Interviewer: The target is a four helix bundle protein from Labilithrix luteola: MLIKELAPIAEAIGRHDADLARQLRRAMSSVPLNVSEGAAQRGARRNSHYSIALGSAREALSALRTAAAWGYVPEPSADIIDRFDKVTATLYVIAQR

The starting antibody Fv, with VH and VL each numbered sequentially, is: VH: EVQLQQSGPELVKPGASVKMSCKASGYTSSEDRVNWVKQSHGKSLEWIGRILLRNLKIFYNQKFKGKATLTVDKSSRTAHMELRSLTSADSALYFCVRILQTSDDLLEYWGQGTTVTVSS VL: DILLTQSPAILSVSPGERVSFSCRASQSVIDYLHWYQQRTNGSPRLVIKYASKLDSGIPSRFSGSGSGTDFTLSINSVESEDIADYYCQQNLAPPLTFGGGTKLEIK

Predicted structure:
Amino acid sequence: MLIKELAPIAEAIGRHDADLARQLRRAMSSVPLNVSEGAAQRGARRNSHYSIALGSAREALSALRTAAAWGYVPEPSADIIDRFDKVTATLYVIAQR
Amino acid sequence: EVQLQQSGPELVKPGASVKMSCKASGYTSSEDRVNWVKQSHGKSLEWIGRILLRNLKIFYNQKFKGKATLTVDKSSRTAHMELRSLTSADSALYFCVRILQTSDDLLEYWGQGTTVTVSS
Amino acid sequence: DILLTQSPAILSVSPGERVSFSCRASQSVIDYLHWYQQRTNGSPRLVIKYASKLDSGIPSRFSGSGSGTDFTLSINSVESEDIADYYCQQNLAPPLTFGGGTKLEIK
């Protein structure tokens, strides 16, 4: 799962900026939680949860890039970015219907 | 093509300090990050630290905190590393390594190295 | 600190043979594992980045694989110019760390 793979990065960020690490962890946790809640819903409620999951995925990637800009961690690798792109693309499609 | 020119070899006495330089020729960017790496006689490589040119933020390997000081002269775009309180354990080859703006956080461009020899 | 353990210390092979270099990380580095070549009296040169991606200008006989904790560099047909020391390096978390190196020799 993406959370398990990003845990080392979150830990590294936390050595420099505890608030940013918490933001990353919160955003990453929000993705699967809202996907699970959306899967139990229909209509506007379903779409709302998937939209929150999508926004959370984008927020997580932004936190990684912010940490890299400050020099706490390296830029996200191409594999990590591709995984985020796949997750956000899936959530976008699901949230449409 | 970026080339890194490091200052020449240093022969120094125990207890002294040494300051070495690393200057890029060719195209560079304010997004550059300058890393320093020690290579000991047994060929082991150790990361000393890095300085980010954009904001001058410095990250040290804890092992070298108090031993090494990283600086940059922005006007000449020359990175420096000072080693203090030298002992025979500090005798090594020291590389500067740059990461360019358009690449990831890789140690891509290595200088030729500066040899430091601490005489007894 | 993330420890990188390389094995074996020395690889001795004949020209044209396939050779593999091993690197094991003490904790997951995801794909933030890179391979360097250092010829005698030379500076390290990046060969493989992000576990498996060939750096620009590196011959296609070089390849890399692995993720997490176990990584391999391979040369599918060794040439005399490949005589060097090879190092793995992680940049996931400071301090950046290197493996102890593997020396490639030609019999």
């Amino acid at each position: 799962m993406l959370i398990k793979e990003l845990a080392p990065i979150a830990e590294a960020i936390g050595r420099h900026d505890a608030d940013l690490a918490r933001q990353l962890r919160r955003a990453m946790s929000s993705v699967p939680l809202n996907v699970s809640e959306g899967a139990a819903q229909r209509g506007a409620r379903r779409n709302s949860h998937y939209s929150i999951a999508l926004g959370s995925a984008r927020e997580a990637l932004s936190a990684l890039r912010t940490a890299a800009a400050w020099g706490y961690v390296p830029e996200p690798s191409a594999d990590i970015i591709d995984r985020f792109d796949k997750v956000t693309a899936t959530l976008y499609v699901i949230a449409q219907r | 093509e970026v080339q890194l020119q490091q200052s020449g070899p240093e022969l120094v006495k125990p207890g002294a300090s040494v300051k070495m330089s690393c200057k890029a020729s060719g195209y560079t960017s304010s997004e550059d990050r300058v890393n320093w790496v020690k290579q000991s006689h047994g060929k082991s490589l150790e990361w000393i630290g890095r300085i980010l040119l954009r904001n001058l933020k410095i990250f040290y390997n804890q092992k070298f905190k108090g031993k090494a000081t990283l600086t940059v002269d922005k006007s000449s775009r020359t990175a420096h590393m000072e080693l203090r309180s030298l002992t025979s354990a500090d005798s090594a080859l020291y590389f500067c390594v740059r990461i360019l703006q358009t690449s990831d956080d890789l140690l891509e461009y290595w200088g030729q190295g500066t040899t430091v020899t601490v005489s007894s | 600190d993330i420890l990188l353990t390389q094995s074996p210390a020395i690889l001795s092979v004949s020209p044209g043979e396939r050779v593999s270099f091993s690197c094991r990380a003490s904790q997951s580095v995801i794909d933030y594992l890179h391979w360097y070549q250092q010829r005698t009296n030379g500076s390290p040169r990046l060969v493989i980045k992000y576990a498996s991606k060939l750096d620009s200008g590196i011959p296609s006989r070089f390849s890399g694989s692995g993720s997490g904790t176990d990584f391999t560099l391979s040369i599918n047909s060794v040439e005399s110019e490949d005589i060097a020391d090879y190092y793995c390096q992680q940049n996931l978390a400071p301090p950046l760390t290197f493996g102890g190196g593997t020396k490639l020799e030609i019999k």

Designer: All structures and outcomes here are computed, not measured, with each replacement judged by how a structure prediction rates the interface.

Interviewer: What does VL I30R do?

Designer: The modelled interface deteriorates sharply. In CDR-L1, I30 rests against the target's E5, I9 and I80, whereas the mutant has no reliable placement. A long, charged side chain probably suits that largely hydrophobic patch poorly. The starting design remains our reference, the best so far.

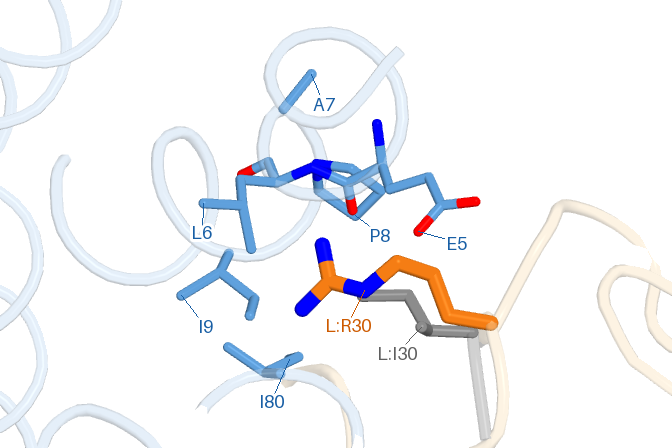
VL I30R overlaid on the earlier pose near target E5, I9 and I80, with the old side chain gray, the new one orange and target residues blue. In every panel, a dashed line is a polar contact in that particular model; the text follows the consensus of the predictions, so the two can differ.

Interviewer: And VL A93D, in CDR-L3?

Designer: Predicted affinity is higher. Alanine only grazes the target's A12, while aspartate packs against it and forms a salt bridge with target R15. That charge pairing likely explains the gain, and this mutant becomes the reference.

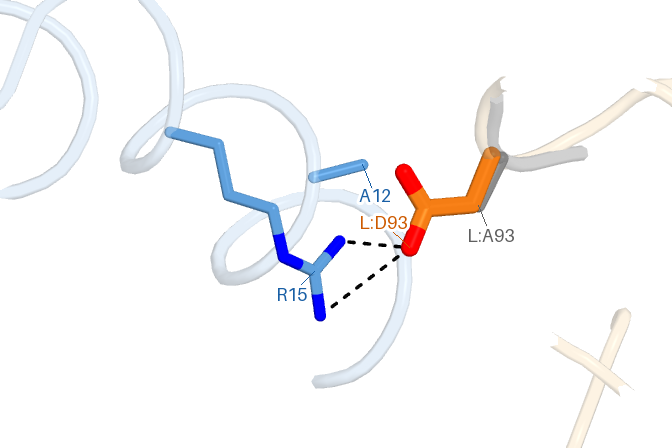
VL A93D with target A12 and R15.

Interviewer: How does VL D31N fare?

Designer: It is predicted to bind much more weakly. This CDR-L1 aspartate hydrogen-bonds to target S77 but also lies near the like-charged D79. Asparagine could in principle keep the bond and relieve the repulsion, yet the model finds no convincing pose. The contacts don't explain the loss, and D31 stays.

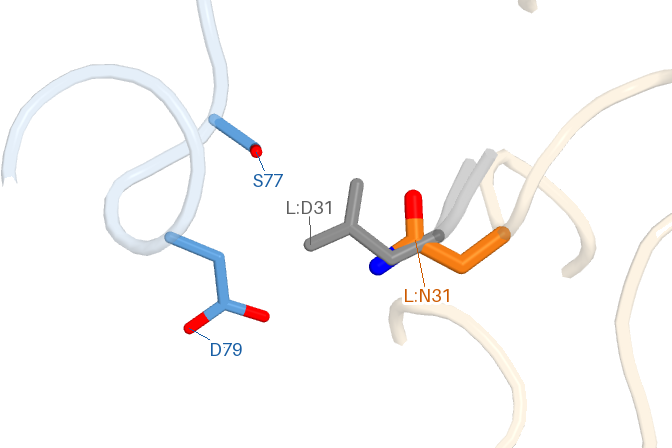
VL D31N with target S77 and D79.

Interviewer: What about VL D31I?

Designer: That is expected to hurt badly too, and the pose is again uncertain. Isoleucine's side chain cannot hydrogen-bond to target S77, but since asparagine also does poorly, the position may depend on the carboxylate itself. The reference is unchanged.

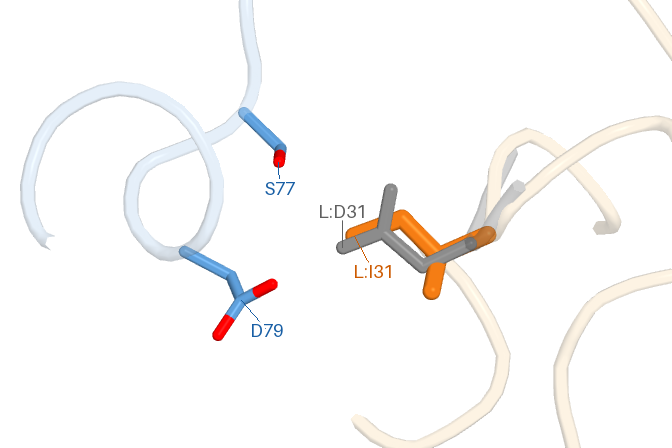
VL D31I with target S77 and D79.

Interviewer: What happens with VL D93E?

Designer: The modelled interface deteriorates. Glutamate keeps the salt bridge to target R15 but loses the packing on A12, and neighboring VL L92 loses its packing on target P8. The shorter aspartate apparently pairs the charges while holding the loop close, so it stays.

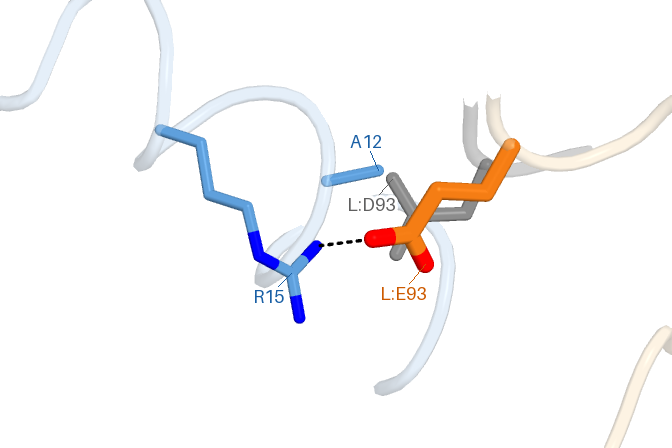
VL D93E with target A12 and R15.

Interviewer: And VL Y32H, in CDR-L1?

Designer: Predicted affinity is far lower. Tyrosine lies against target P74, S77 and I80 and hydrogen-bonds to the backbone of E75 and S77. With histidine there is no dependable pose. Its smaller ring probably cannot provide the same packing and reach, so Y32 is kept.

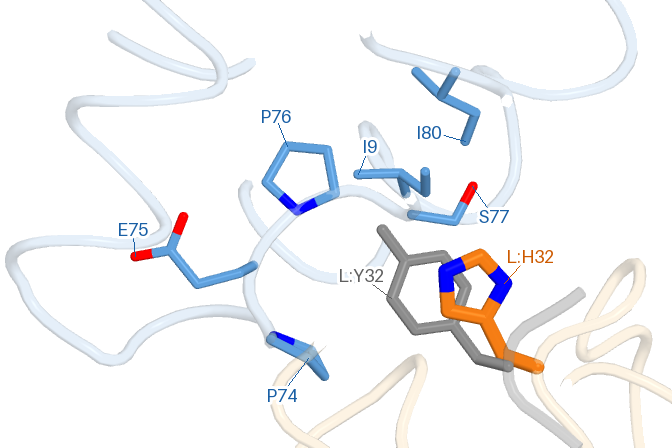
VL Y32H with target P74, E75, S77 and I80.

Interviewer: How about VL Y32D?

Designer: It is predicted to be very harmful, and the model cannot settle on a binding arrangement. Aspartate removes the ring altogether and brings negative charge to an already acidic stretch of the target. Both replacements suggest that tyrosine's bulk and hydroxyl suit this spot, and the reference retains it.

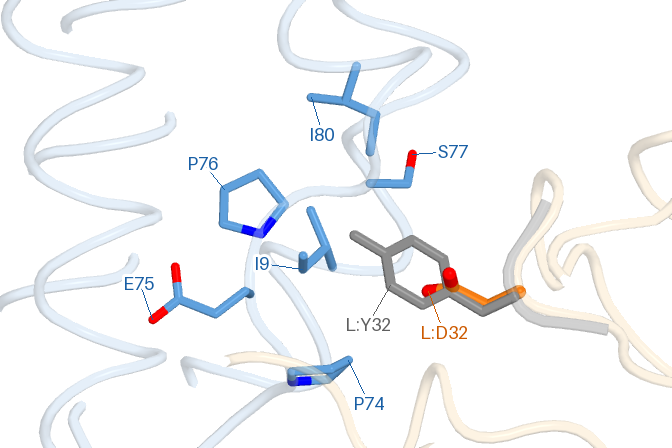
VL Y32D overlaid on the earlier pose, with target P74, E75, S77 and I80.

Interviewer: What does VL P94L do in CDR-L3?

Designer: The modelled interface improves greatly. Proline just brushes target Y72 and leucine just brushes H16, so direct contact explains little. Elsewhere, VH R33 in CDR-H1 gains a hydrogen bond to the backbone of target A68. Replacing the rigid proline may let the antibody seat differently. The new reference carries VL A93D/P94L.

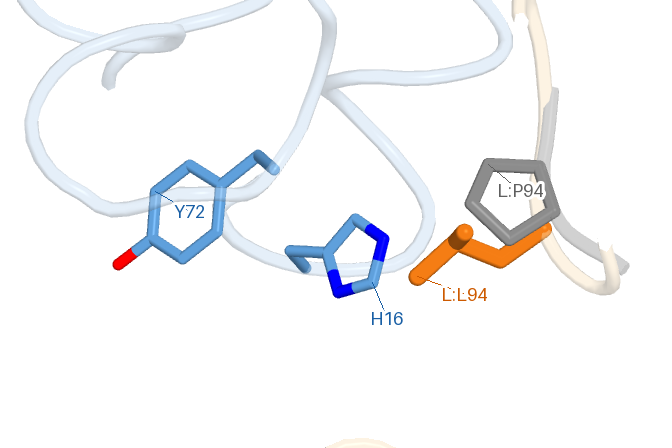
VL P94L with target H16 and Y72.

Interviewer: And VH T102S, in CDR-H3?

Designer: Predicted affinity is about the same. Neither threonine nor serine makes a consistent contact with the target, so the lost methyl group seems to matter little. The reference keeps threonine.

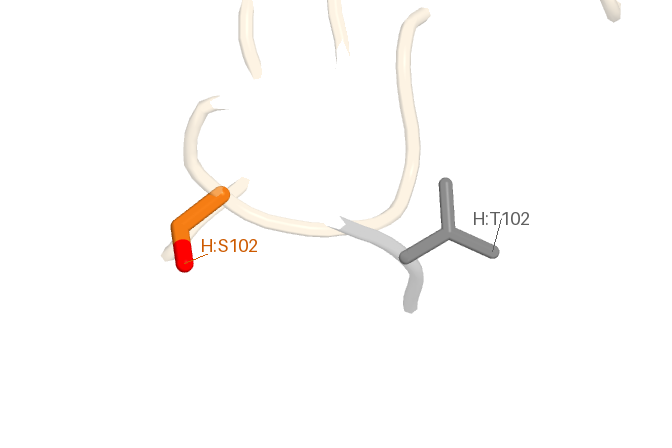
VH T102S, with the old binder overlaid on the new pose and no target residue close enough to draw.

Interviewer: What about VL N91M, in CDR-L3?

Designer: This mutant is predicted to bind more tightly. Both side chains make only glancing contact with target P74, but VH Q101 in CDR-H3 now packs against P74 and E75 and hydrogen-bonds to the E75 backbone. The effect looks indirect, with methionine perhaps helping to position CDR-H3. It joins the reference.

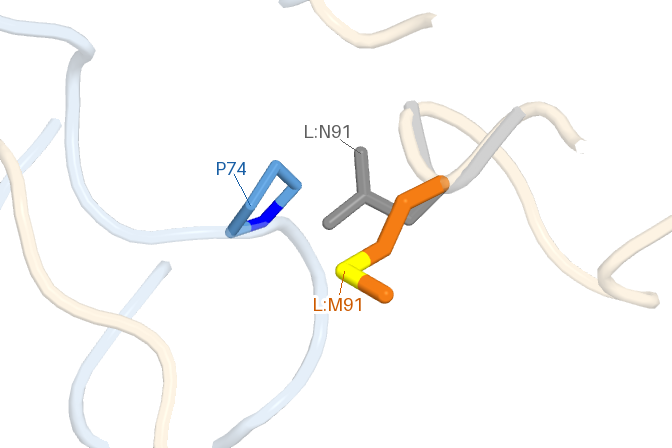
VL N91M with target P74.

Interviewer: Does VH T102S behave differently on this background?

Designer: No, it is predicted to be harmless, with no real gain. Either residue now skims target E75, apparently too lightly for the methyl group to count. Threonine stays.

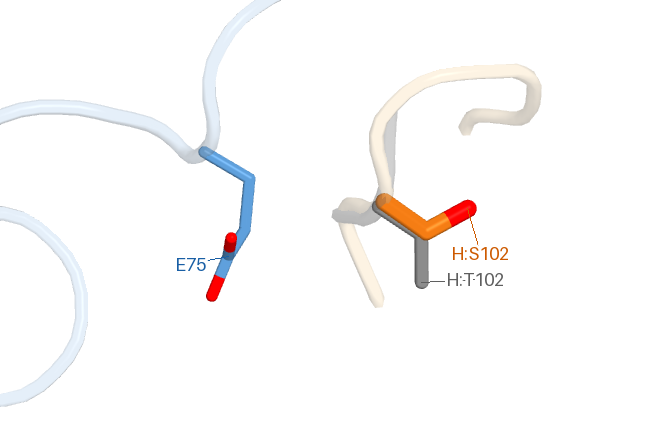
VH T102S with target E75.

Interviewer: How does VH S103Y fare, next door?

Designer: It is expected to hurt. Serine hydrogen-bonds to the backbone of target P76, and its own backbone bonds to that of A78. Tyrosine keeps the A78 bond and adds packing on I81, but loses the P76 bond. The added surface seems not to make up for a small hydroxyl placed close to the main chain, so S103 remains.

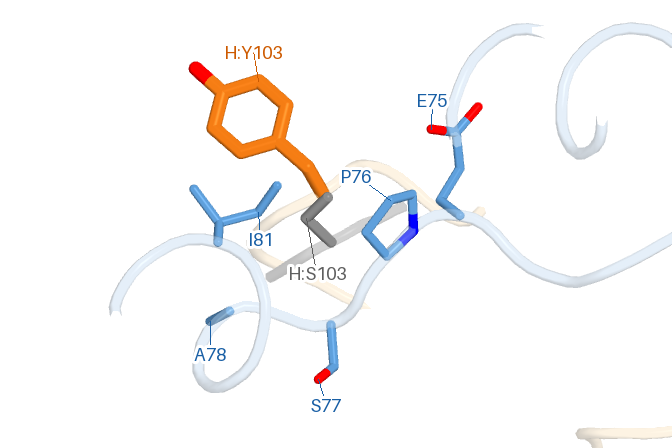
VH S103Y with target P76, A78 and I81.

Interviewer: And VH Q101R?

Designer: The mutant is predicted to bind more weakly. Glutamine packs on target P74 and E75 and bonds to the E75 backbone, whereas arginine hardly meets E75 despite their opposite charges. VH S103 also loses its bonds to target P76 and A78. The longer side chain may dislodge the loop, and we keep glutamine.

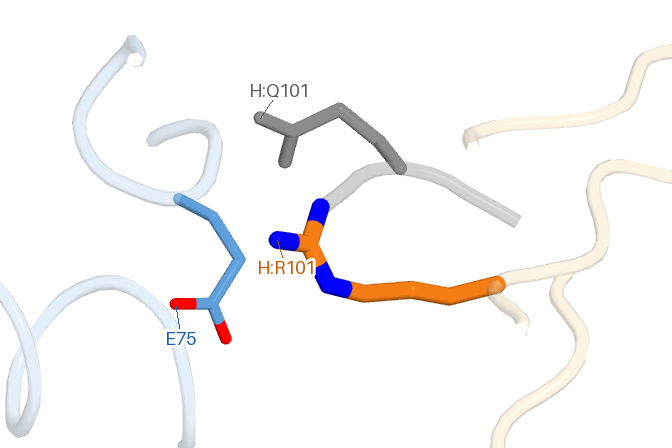
VH Q101R with target E75, the old binder overlaid on the new pose.

Interviewer: What does VH D104R do in CDR-H3?

Designer: The modelled interface is essentially unchanged. Aspartate grazes target A78, and arginine grazes A78 and D82 without forming a salt bridge. The position is probably too peripheral for the charge reversal to matter. The reference stands.

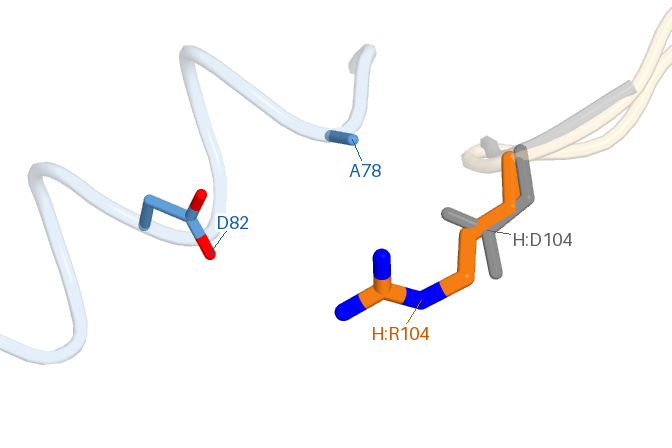
VH D104R with target A78 and D82.

Interviewer: And VH F59L, in CDR-H2?

Designer: Predicted affinity is lower. In the reference, phenylalanine lies across target H16, G71 and Y72, while leucine retains only G71. The broad aromatic ring appears to span a surface that leucine cannot, so F59 stays.

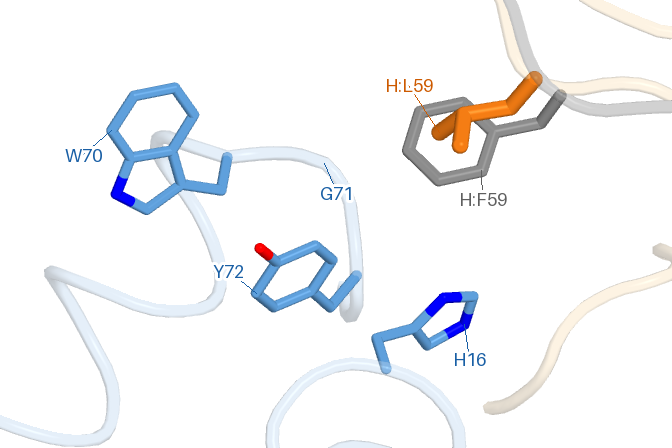
VH F59L with target H16, G71 and Y72.

Interviewer: Which design comes out best overall?

Designer: The one carrying VL N91M/A93D/P94L. It has a confidently modelled interface and is predicted to bind much more tightly than the starting antibody.

Its sequences are: VH: EVQLQQSGPELVKPGASVKMSCKASGYTSSEDRVNWVKQSHGKSLEWIGRILLRNLKIFYNQKFKGKATLTVDKSSRTAHMELRSLTSADSALYFCVRILQTSDDLLEYWGQGTTVTVSS VL: DILLTQSPAILSVSPGERVSFSCRASQSVIDYLHWYQQRTNGSPRLVIKYASKLDSGIPSRFSGSGSGTDFTLSINSVESEDIADYYCQQMLDLPLTFGGGTKLEIK

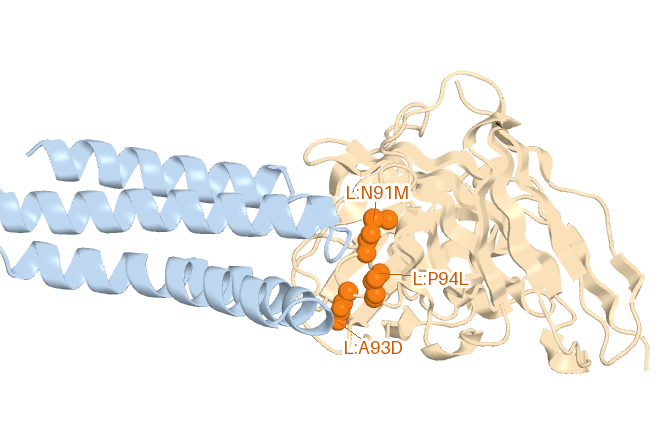
The whole final complex, with the target pale blue, the binder pale orange and the side chains that differ from the start as orange spheres.

Interviewer: So what does this target want from a binder?

Designer: The predictions favor hydrogen bonds to the backbone in and around its G71 to S77 loop, supported by close packing. VL Y32 and VH Q101 supply both, and VH S103 adds bonds through a small polar residue. VH R33 and R50 bond to target A68 and G71, though neither is varied here.

On the target's helices, the predictions favor hydrophobic VL I30 and L92 against P8 and I9, and a short acid at VL 93 facing R15. They also favor an aromatic ring at VH 59 and aspartate at VL 31, despite the nearby target D79. Leucine at VL 94 and methionine at VL 91 seem to help indirectly, while VH 102 and 104 tolerate the replacements tried.

The changes to avoid, on these predictions, are arginine at VL 30, loss of the VL 31 aspartate, smaller side chains at VL 32 or VH 59, and longer ones at VL 93, VH 101 or VH 103.